# Reading a two-helix minibinder against a restriction endonuclease

The target, a restriction endonuclease from Bacillaceae (possibly a single domain of it): MKWSGHDFEHFLAPLFETHGFKASVTQGSGDYGADLILKNRRKKYVVQAKCYSSNIGIAAVQQAVGAVNFYNANGAMVVTNRYFTKQAEKLAKANNVKLINRTELSDMICKYHRQRKRQLLEVEN

The starting binder, 63 residues long: MSVKEYKKAMSKADDKFEKAYKKFRKAIEKGEDEKKVNRLQEKMFKASPKSMGIKKKLAKAAQ

Computed backbone of the complex, before any changes:
């Protein structure tokens, strides 16, 4: 897949919104370790978004952990179109970082399309 | 383009996504090779941006 990191981030924002978040893409790629900021009623999360041709290692998790303090967030996530290495999974577990891999991402997109299909029937002119 | 036309286009895009998603998940479950899984994922993503773009156009048309 040949998406730029910026394209991937803008694809993810509406996706997270269908899952109960208010989503914003940060200015400039990788600014202070967060590509998106997610908020719900009570919590803020920083997100690292990686659209790569290979599996995601610990560096993305480390960046997400670092961004928590800078953005005064309650938690961190890493999202990818691939899988995570075992080392990345271990580090994420140790730091309570939520990981969203290729399979989970596809399920989120599916939920978006099904939810939109339902909303389409309810849209007024 | 009318609201009715946008709704029809969105329904078609959602159907294309659903077909691609099912094939993608089946390929993962079967343990298909990475090249095939990547191709199916690209197909699924391609269908998604088109669907998302139609939602924005529909909102404009409803103004």
């Amino acid at each position: 897949m040949k998406w730029s990191g910026h394209d991937f981030e803008h694809f993810l924002a509406p996706l997270f919104e269908t899952h109960g978040f208010k989503a914003s893409v940060t200015q400039g790629s990788g600014d202070y370790g967060a590509d998106l900021i997610l908020k719900n009623r009570r919590k803020k999360y920083v997100v690292q978004a990686k659209c790569y041709s290979s599996n995601i290692g610990i560096a993305a998790v480390q960046q997400a952990v670092g961004a928590v303090n800078f953005y005064n967030a309650n938690g961190a996530m890493v999202v990818t179109n691939r899988y995570f290495t075992k080392q990345a999974e271990k580090l994420a577990k140790a730091n309570n970082v939520k990981l969203i891999n290729r399979t989970e991402l596809s399920d989120m997109i599916c939920k978006y399309h099904r939810q939109r299909k339902r909303q389409l029937l309810e849209v007024e002119n | 383009m009318s609201v009715k036309e946008y709704k029809k286009a969105m329904s078609k895009a959602d159907d294309k996504f659903e077909k691609a998603y099912k094939k993608f998940r089946k390929a993962i479950e079967k343990g298909e090779d990475e090249k095939k899984v990547n191709r199916l994922q690209e197909k699924m993503f391609k269908a998604s941006p088109k669907s998302m773009g139609i939602k924005k156009k529909l909102a404009k048309a409803a103004q």

The binder lays two helices across a largely helical site. On the target, Trp3, Phe11 and Ile109 offer a hydrophobic patch, Arg82 and Arg102 make one flank positive, and the helix carrying Ser106, Asp107, Cys110 and His113 runs on toward Arg116 and Leu120. Every structure and outcome here comes from computation, with nothing measured in a lab.

## The central target helix and its neighbors

Per the run, round 1's p.Ala47Arg, p.Ser48Glu and p.Met52Leu appear to compromise predicted binding. Binder Ser48 hydrogen-bonds to target His113; glutamate stays close but loses that bond. Leu52 only grazes the target where methionine rested against its Phe11, Pro14 and Tyr112, and Arg47 finds no lasting partner. Putting a charge beside a hydrophobic patch may be part of the cost. The starting design remains the running best.

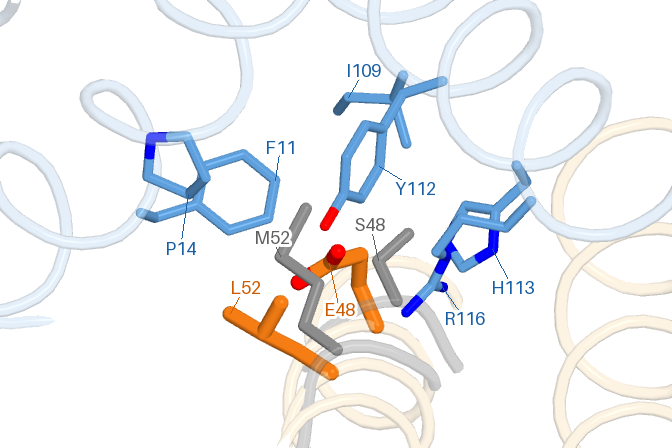
Binder p.Ser48Glu and p.Met52Leu near target Phe11, Tyr112 and His113, with old side chains gray, new ones orange and target residues blue. In every panel, a dashed line is a polar contact in that particular model; the text follows the consensus of the predictions, so the two can differ.

In our computational screen, round 2's p.Asp15Lys and p.Glu18Ile are predicted to leave binding about unchanged. The binder gives up its salt bridges to target Lys117 and Arg114, though Ile18 still leans on the arginine. These charge pairs seem dispensable, perhaps because water competes for them. Neither substitution is kept.

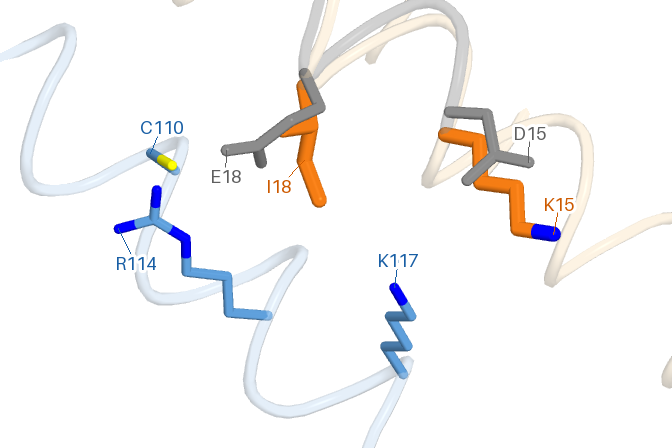
Binder p.Glu18Ile and p.Asp15Lys with target Cys110, Arg114 and Lys117.

Round 3 examines p.Phe17Tyr and p.Glu34Asp, and modelled binding is essentially unaffected. Tyr17 preserves the ring's contacts with target Ile109, Cys110 and His113, and adds a hydrogen bond to the backbone of target Ser106. Asp34 pairs with target Arg82 and Arg102 just as glutamate does. Both conserve the original chemistry, and the running best stands.

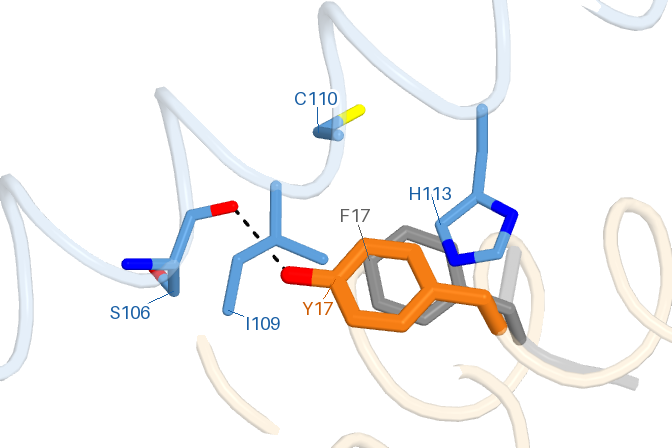
Binder p.Phe17Tyr with target Ser106, Ile109, Cys110 and His113.

A note on p.Met10Tyr and p.Met52Leu in round 4: predicted binding stays put. Tyr10 adds target Lys117 to methionine's contacts with target Arg116 and Leu120, while Leu52 again loses its hold. Either the changes offset each other or neither matters much, which cautions against blaming Leu52 for round 1. Both are set aside.

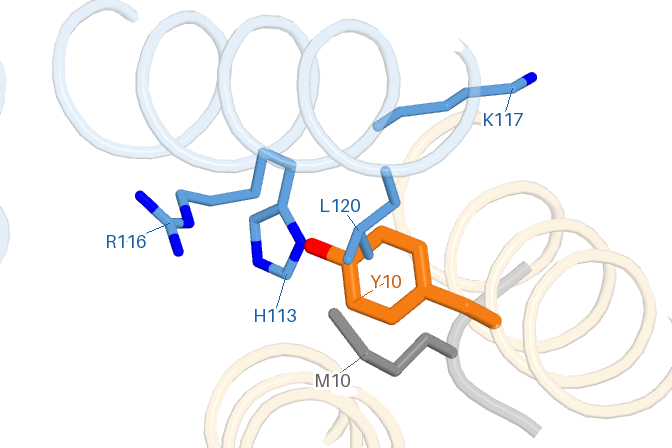
Binder p.Met10Tyr with target Arg116, Lys117 and Leu120.

## The charged flanks and the surface between them

Once p.Gln41Glu and p.Lys55Tyr are made in round 5, the predicted interaction is strengthened. Binder Gln41 hydrogen-bonds to target Asn81 and Arg102. Glutamate, similar in shape but negative, still bonds to the asparagine and forms salt bridges with target Arg82 and Arg102. Tyr55 lies against target Arg116 as lysine did, without bringing a positive charge to it. Both plausibly suit this basic surface, and they enter the running best together.

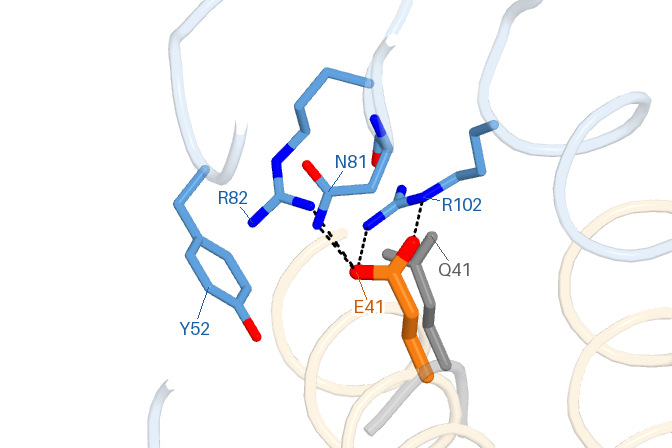
Binder p.Gln41Glu with target Asn81, Arg82 and Arg102.

Round 6 brings p.Lys7Arg, p.Phe24Ser and p.Ser48Thr, which appear to compromise predicted binding severely. The variant has no reliable docked position, so only the old contacts offer clues. Binder Lys7 pairs with target Glu124, Phe24 covers target Arg102 and Ser106, and Ser48 bonds to target His113. Losing the large ring could leave a gap, and threonine's extra methyl could crowd its neighbors. The running best is retained.

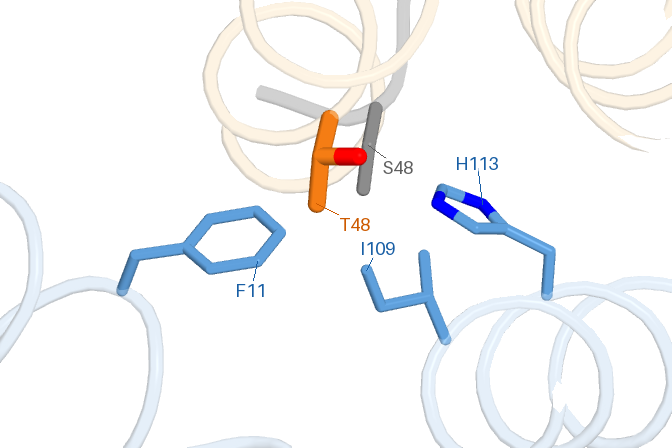
Binder p.Ser48Thr, laid onto the earlier design's pose, with target Phe11, Ile109 and His113.

The screen predicts that round 7's p.Phe17Ala and p.Arg25Glu weaken binding sharply. Ala17 touches target His113 but cannot reach the Ile109 and Cys110 that the ring covered. Reversing the charge at binder position 25 removes its salt bridge to target Asp107. Either loss could matter, and the pair is discarded.

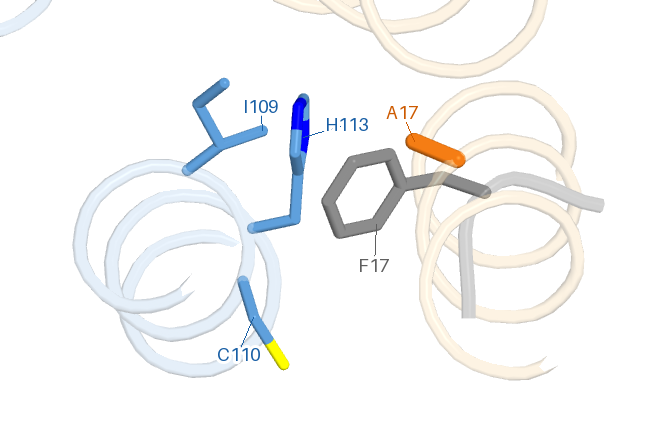
Binder p.Phe17Ala with target Ile109, Cys110 and His113.

Here, in round 8, p.Arg25Leu and p.Tyr55Asn are examined, and computed binding is greatly diminished. Leucine cannot pair with target Asp107 and merely brushes target Ser106. Asn55 still meets target Arg116, with a much smaller side chain. Another steep fall without binder Arg25 suggests its salt bridge matters, though it never changes alone. Neither substitution goes forward.

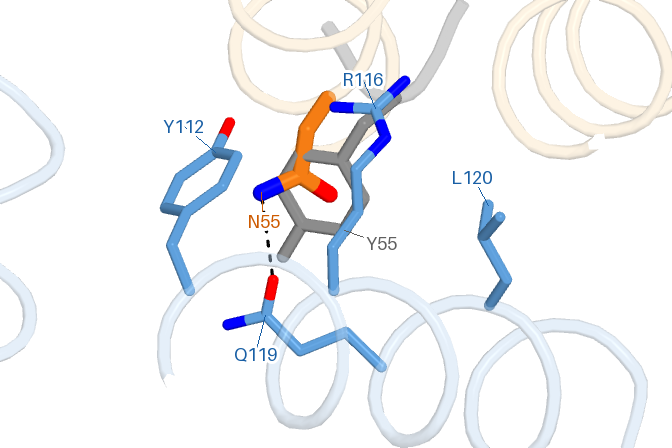
Binder p.Tyr55Asn with target Tyr112, Arg116 and Leu120.

## Around target Cys110 and His113

For round 9's p.Tyr21Arg, p.Glu42Lys and p.Ser51Leu, predicted binding goes up by a wide margin. Leu51 settles against target His113, which serine hardly reaches, and that added nonpolar contact may help. Lys42 has no steady partner. Arg21 keeps touching target Cys110, but loses tyrosine's hydrogen bond to target Asp107 and sits near the like charge of target Arg114, so its contacts do not explain the gain. Elsewhere, binder Val3 and Lys7 gain contacts with the target's tail. All three substitutions join the running best.

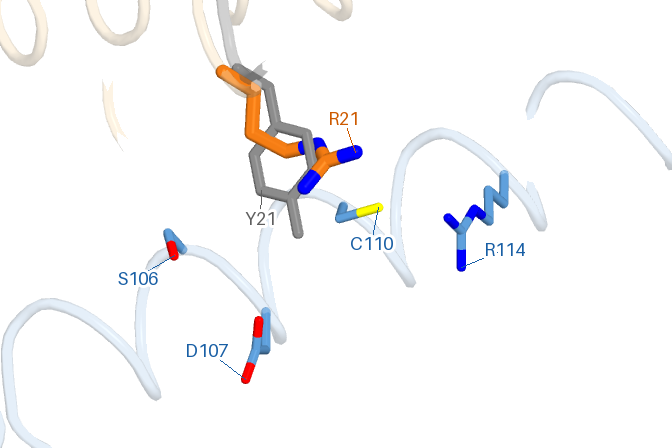
Binder p.Tyr21Arg with target Ser106, Asp107, Cys110 and Arg114.

With p.Glu34Ala and p.Ser48Tyr made in round 10, the modelled interaction is badly undermined. Ala34 gives up the salt bridge to target Arg102 that aspartate preserved earlier. Tyr48 contacts target Phe11 and Tyr112 but lacks serine's hydrogen bond to target His113. A bulky ring may fit poorly here, although the lost acid could also be responsible. The running best is unchanged.

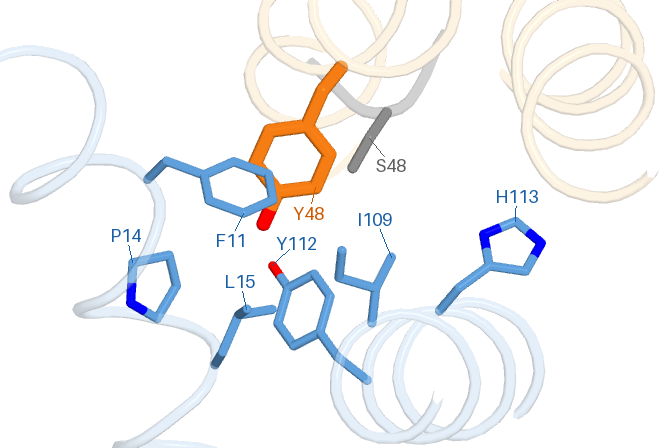
Binder p.Ser48Tyr with target Phe11, Tyr112 and His113.

## The target's tail, hydrophobic patch and arginine pair

Per the run, p.Lys7Val and p.Met44Ser appear to reduce predicted binding in round 11. Binder Lys7 now hydrogen-bonds to target Asn125 and the backbone of target Leu121 and Val123. Valine's side chain cannot do that and simply touches target Glu124. Ser44 loses methionine's contact with target Ser106. Shorter reach at either position could explain the decline, and both are dropped.

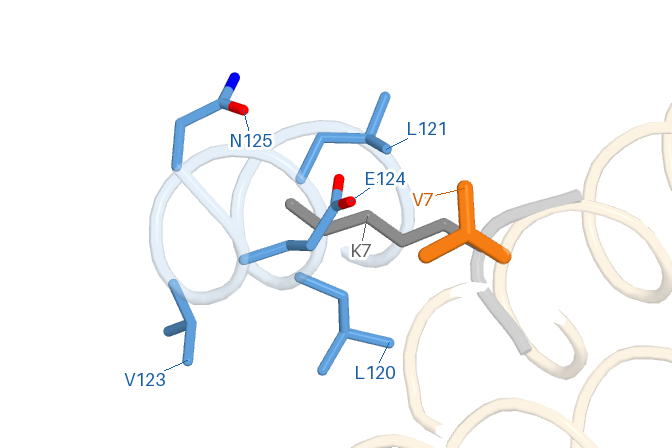
Binder p.Lys7Val with target Leu121, Val123, Glu124 and Asn125.

In the screen, round 12's p.Lys7Tyr, p.Phe45Leu and p.Leu58Val are predicted to leave binding much the same. Tyr7 replaces lysine's hydrogen bonds with a bond to the backbone of target Leu120. Leu45 stays on target Trp3, trading target Asn81 and Ile109 for Phe11 and Tyr52, and Val58 still touches target Leu120. Each seems able to do a similar job, but none is adopted.

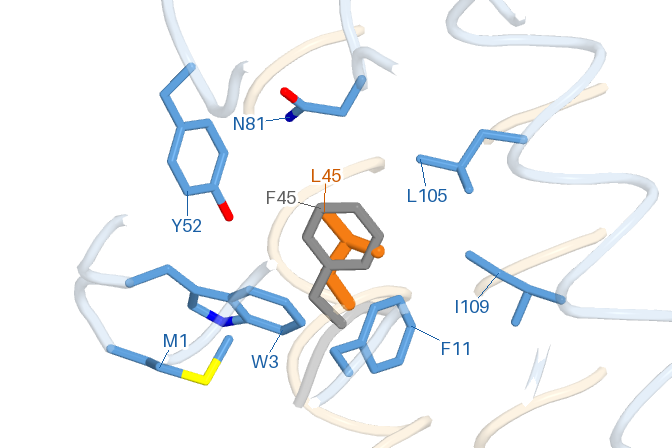
Binder p.Phe45Leu with target Trp3, Phe11, Tyr52, Asn81 and Ile109.

Round 13 examines p.Phe17Gly and p.Glu41Leu, and predicted binding is drastically diminished. No dependable pose emerges. Glycine removes the ring that covered target Ile109, Cys110 and His113, and tends to destabilize helices. Leucine cannot supply glutamate's salt bridges to target Arg82 and Arg102. The effects cannot be separated, and the running best stays.

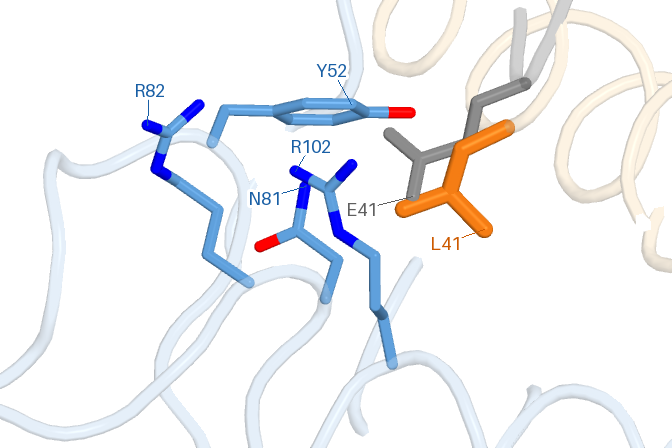
Binder p.Glu41Leu with target Asn81, Arg82 and Arg102.

A note on round 14's p.Val37Ala, p.Met44Ala and p.Leu51Ser: expected binding goes down steeply. Again the binder cannot be placed with confidence. In the running best, Val37 grazes target Arg102, Met44 rests on target Ser106 and Leu51 meets target His113. Shrinking them all probably strips too much nonpolar surface from the second helix. The result fits a role for Leu51 in round 9 without proving it, and the set is rejected.

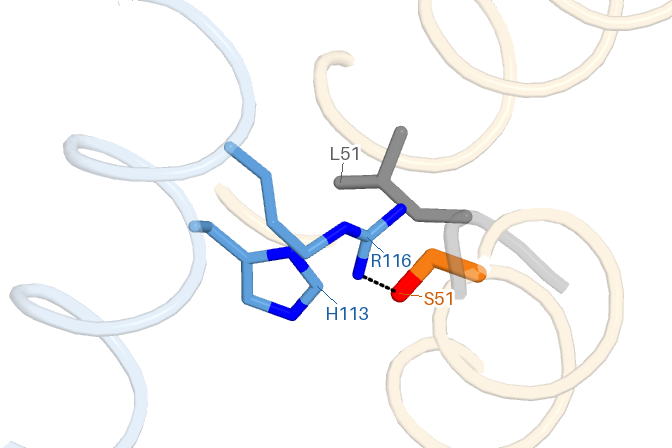
Binder p.Leu51Ser with target His113 and Arg116.

Once p.Lys42Glu and p.Pro49Val are made in round 15, the computed interaction is strengthened. Val49 nestles against target Trp3 and Phe11, where proline only skims the tryptophan. Valine also restores a backbone NH, which may steady the helix. Glu42, the original residue, hydrogen-bonds to the backbone of target Met1, whereas lysine had no partner. Both are carried forward, and Lys42 may have been a passenger in round 9.

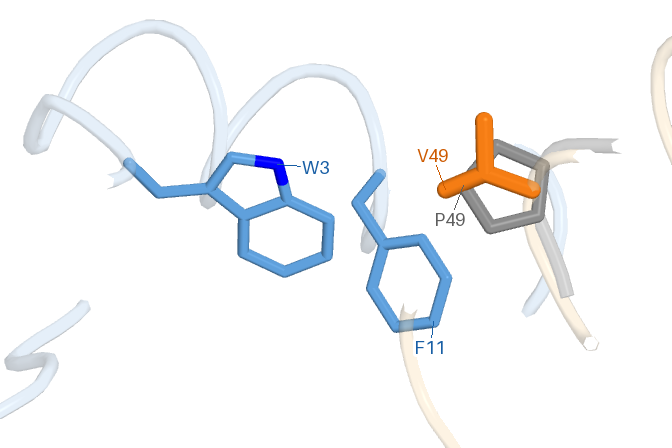
Binder p.Pro49Val with target Trp3 and Phe11.

## The aromatic stretch at target Tyr112 and His113

In round 16, p.Val3Thr and p.Ser48Leu appear to compromise predicted binding. Thr3 loses valine's contact with target Asn125, and nearby binder Lys7 loses its backbone bonds to the tail. Leu48 touches target Phe11, Ile109 and Tyr112 but gives up the hydrogen bond to target His113. Every replacement for Ser48 is larger and comes in a weaker-ranked design, suggesting a tight space, though other substitutions always accompany it. The running best holds.

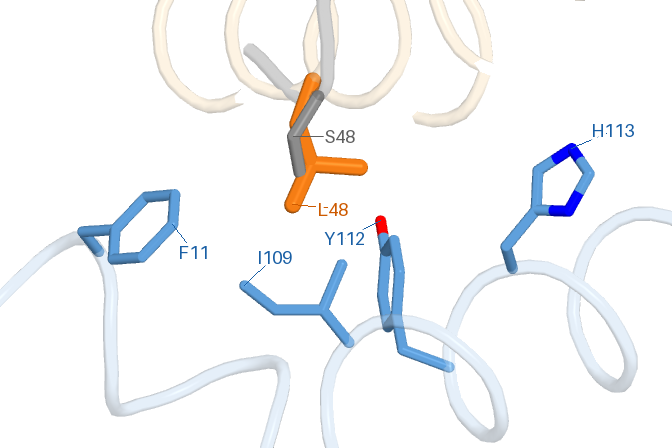
Binder p.Ser48Leu with target Phe11, Ile109, Tyr112 and His113.

Our screen predicts that p.Glu41Lys and p.Tyr55Lys weaken binding in round 17. Lys41 exchanges its salt bridges for a like-charge encounter with target Arg102. Lys55 keeps the hydrogen bonds to target His113, but loses the ring's contact with target Tyr112 and lies against target Arg116 and Lys117. Added positive charge probably suits neither spot, and both substitutions are declined.

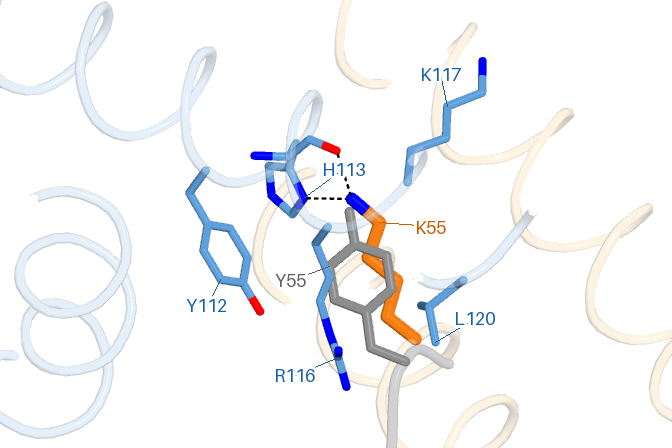
Binder p.Tyr55Lys with target Tyr112, His113, Arg116, Lys117 and Leu120.

## What this target wants from a binder

The best design overall comes from round 15: MSVKEYKKAMSKADDKFEKARKKFRKAIEKGEDEKKVNRLEEKMFKASVKLMGIYKKLAKAAQ

It differs from the start by p.Tyr21Arg, p.Gln41Glu, p.Pro49Val, p.Ser51Leu and p.Lys55Tyr. Its predicted binding is far better, and its interface is modelled with confidence.

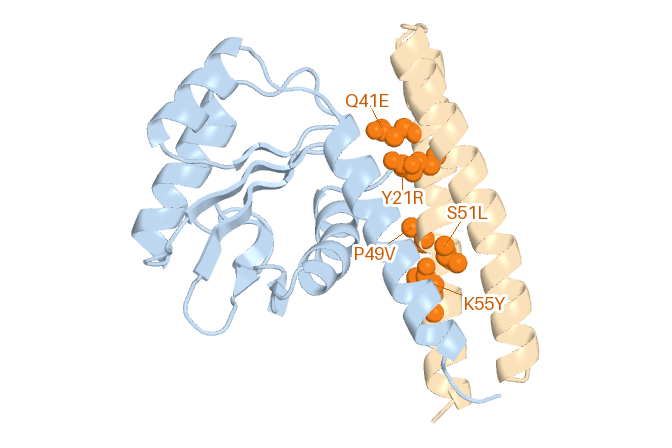
The whole final complex, with the target pale blue, the binder pale orange and side chains that differ from the start as orange spheres.

Because substitutions always come in groups, the preferences at single positions are inferences. On the binder's first helix, the predictions favor an aromatic ring at 17 over target Ile109 and Cys110, Phe24 against target Arg102 and Ser106, and Arg25 paired with target Asp107. Lysine or tyrosine serves at binder position 7. Binder Arg21 belongs to the best design, for reasons that remain unclear.

On the second helix, they favor acids at 34 and 41 near the target's arginine pair, and a small serine at 48 bonding to target His113. Nonpolar side chains suit binder positions 44, 45, 49 and 51, and tyrosine suits 55, alongside target Tyr112 and Arg116.

The predictions argue against shrinking binder positions 17, 24, 44 or 51, enlarging 48, and removing or reversing the charges at 25 and 41. The binder's salt bridges from positions 15 and 18 look optional.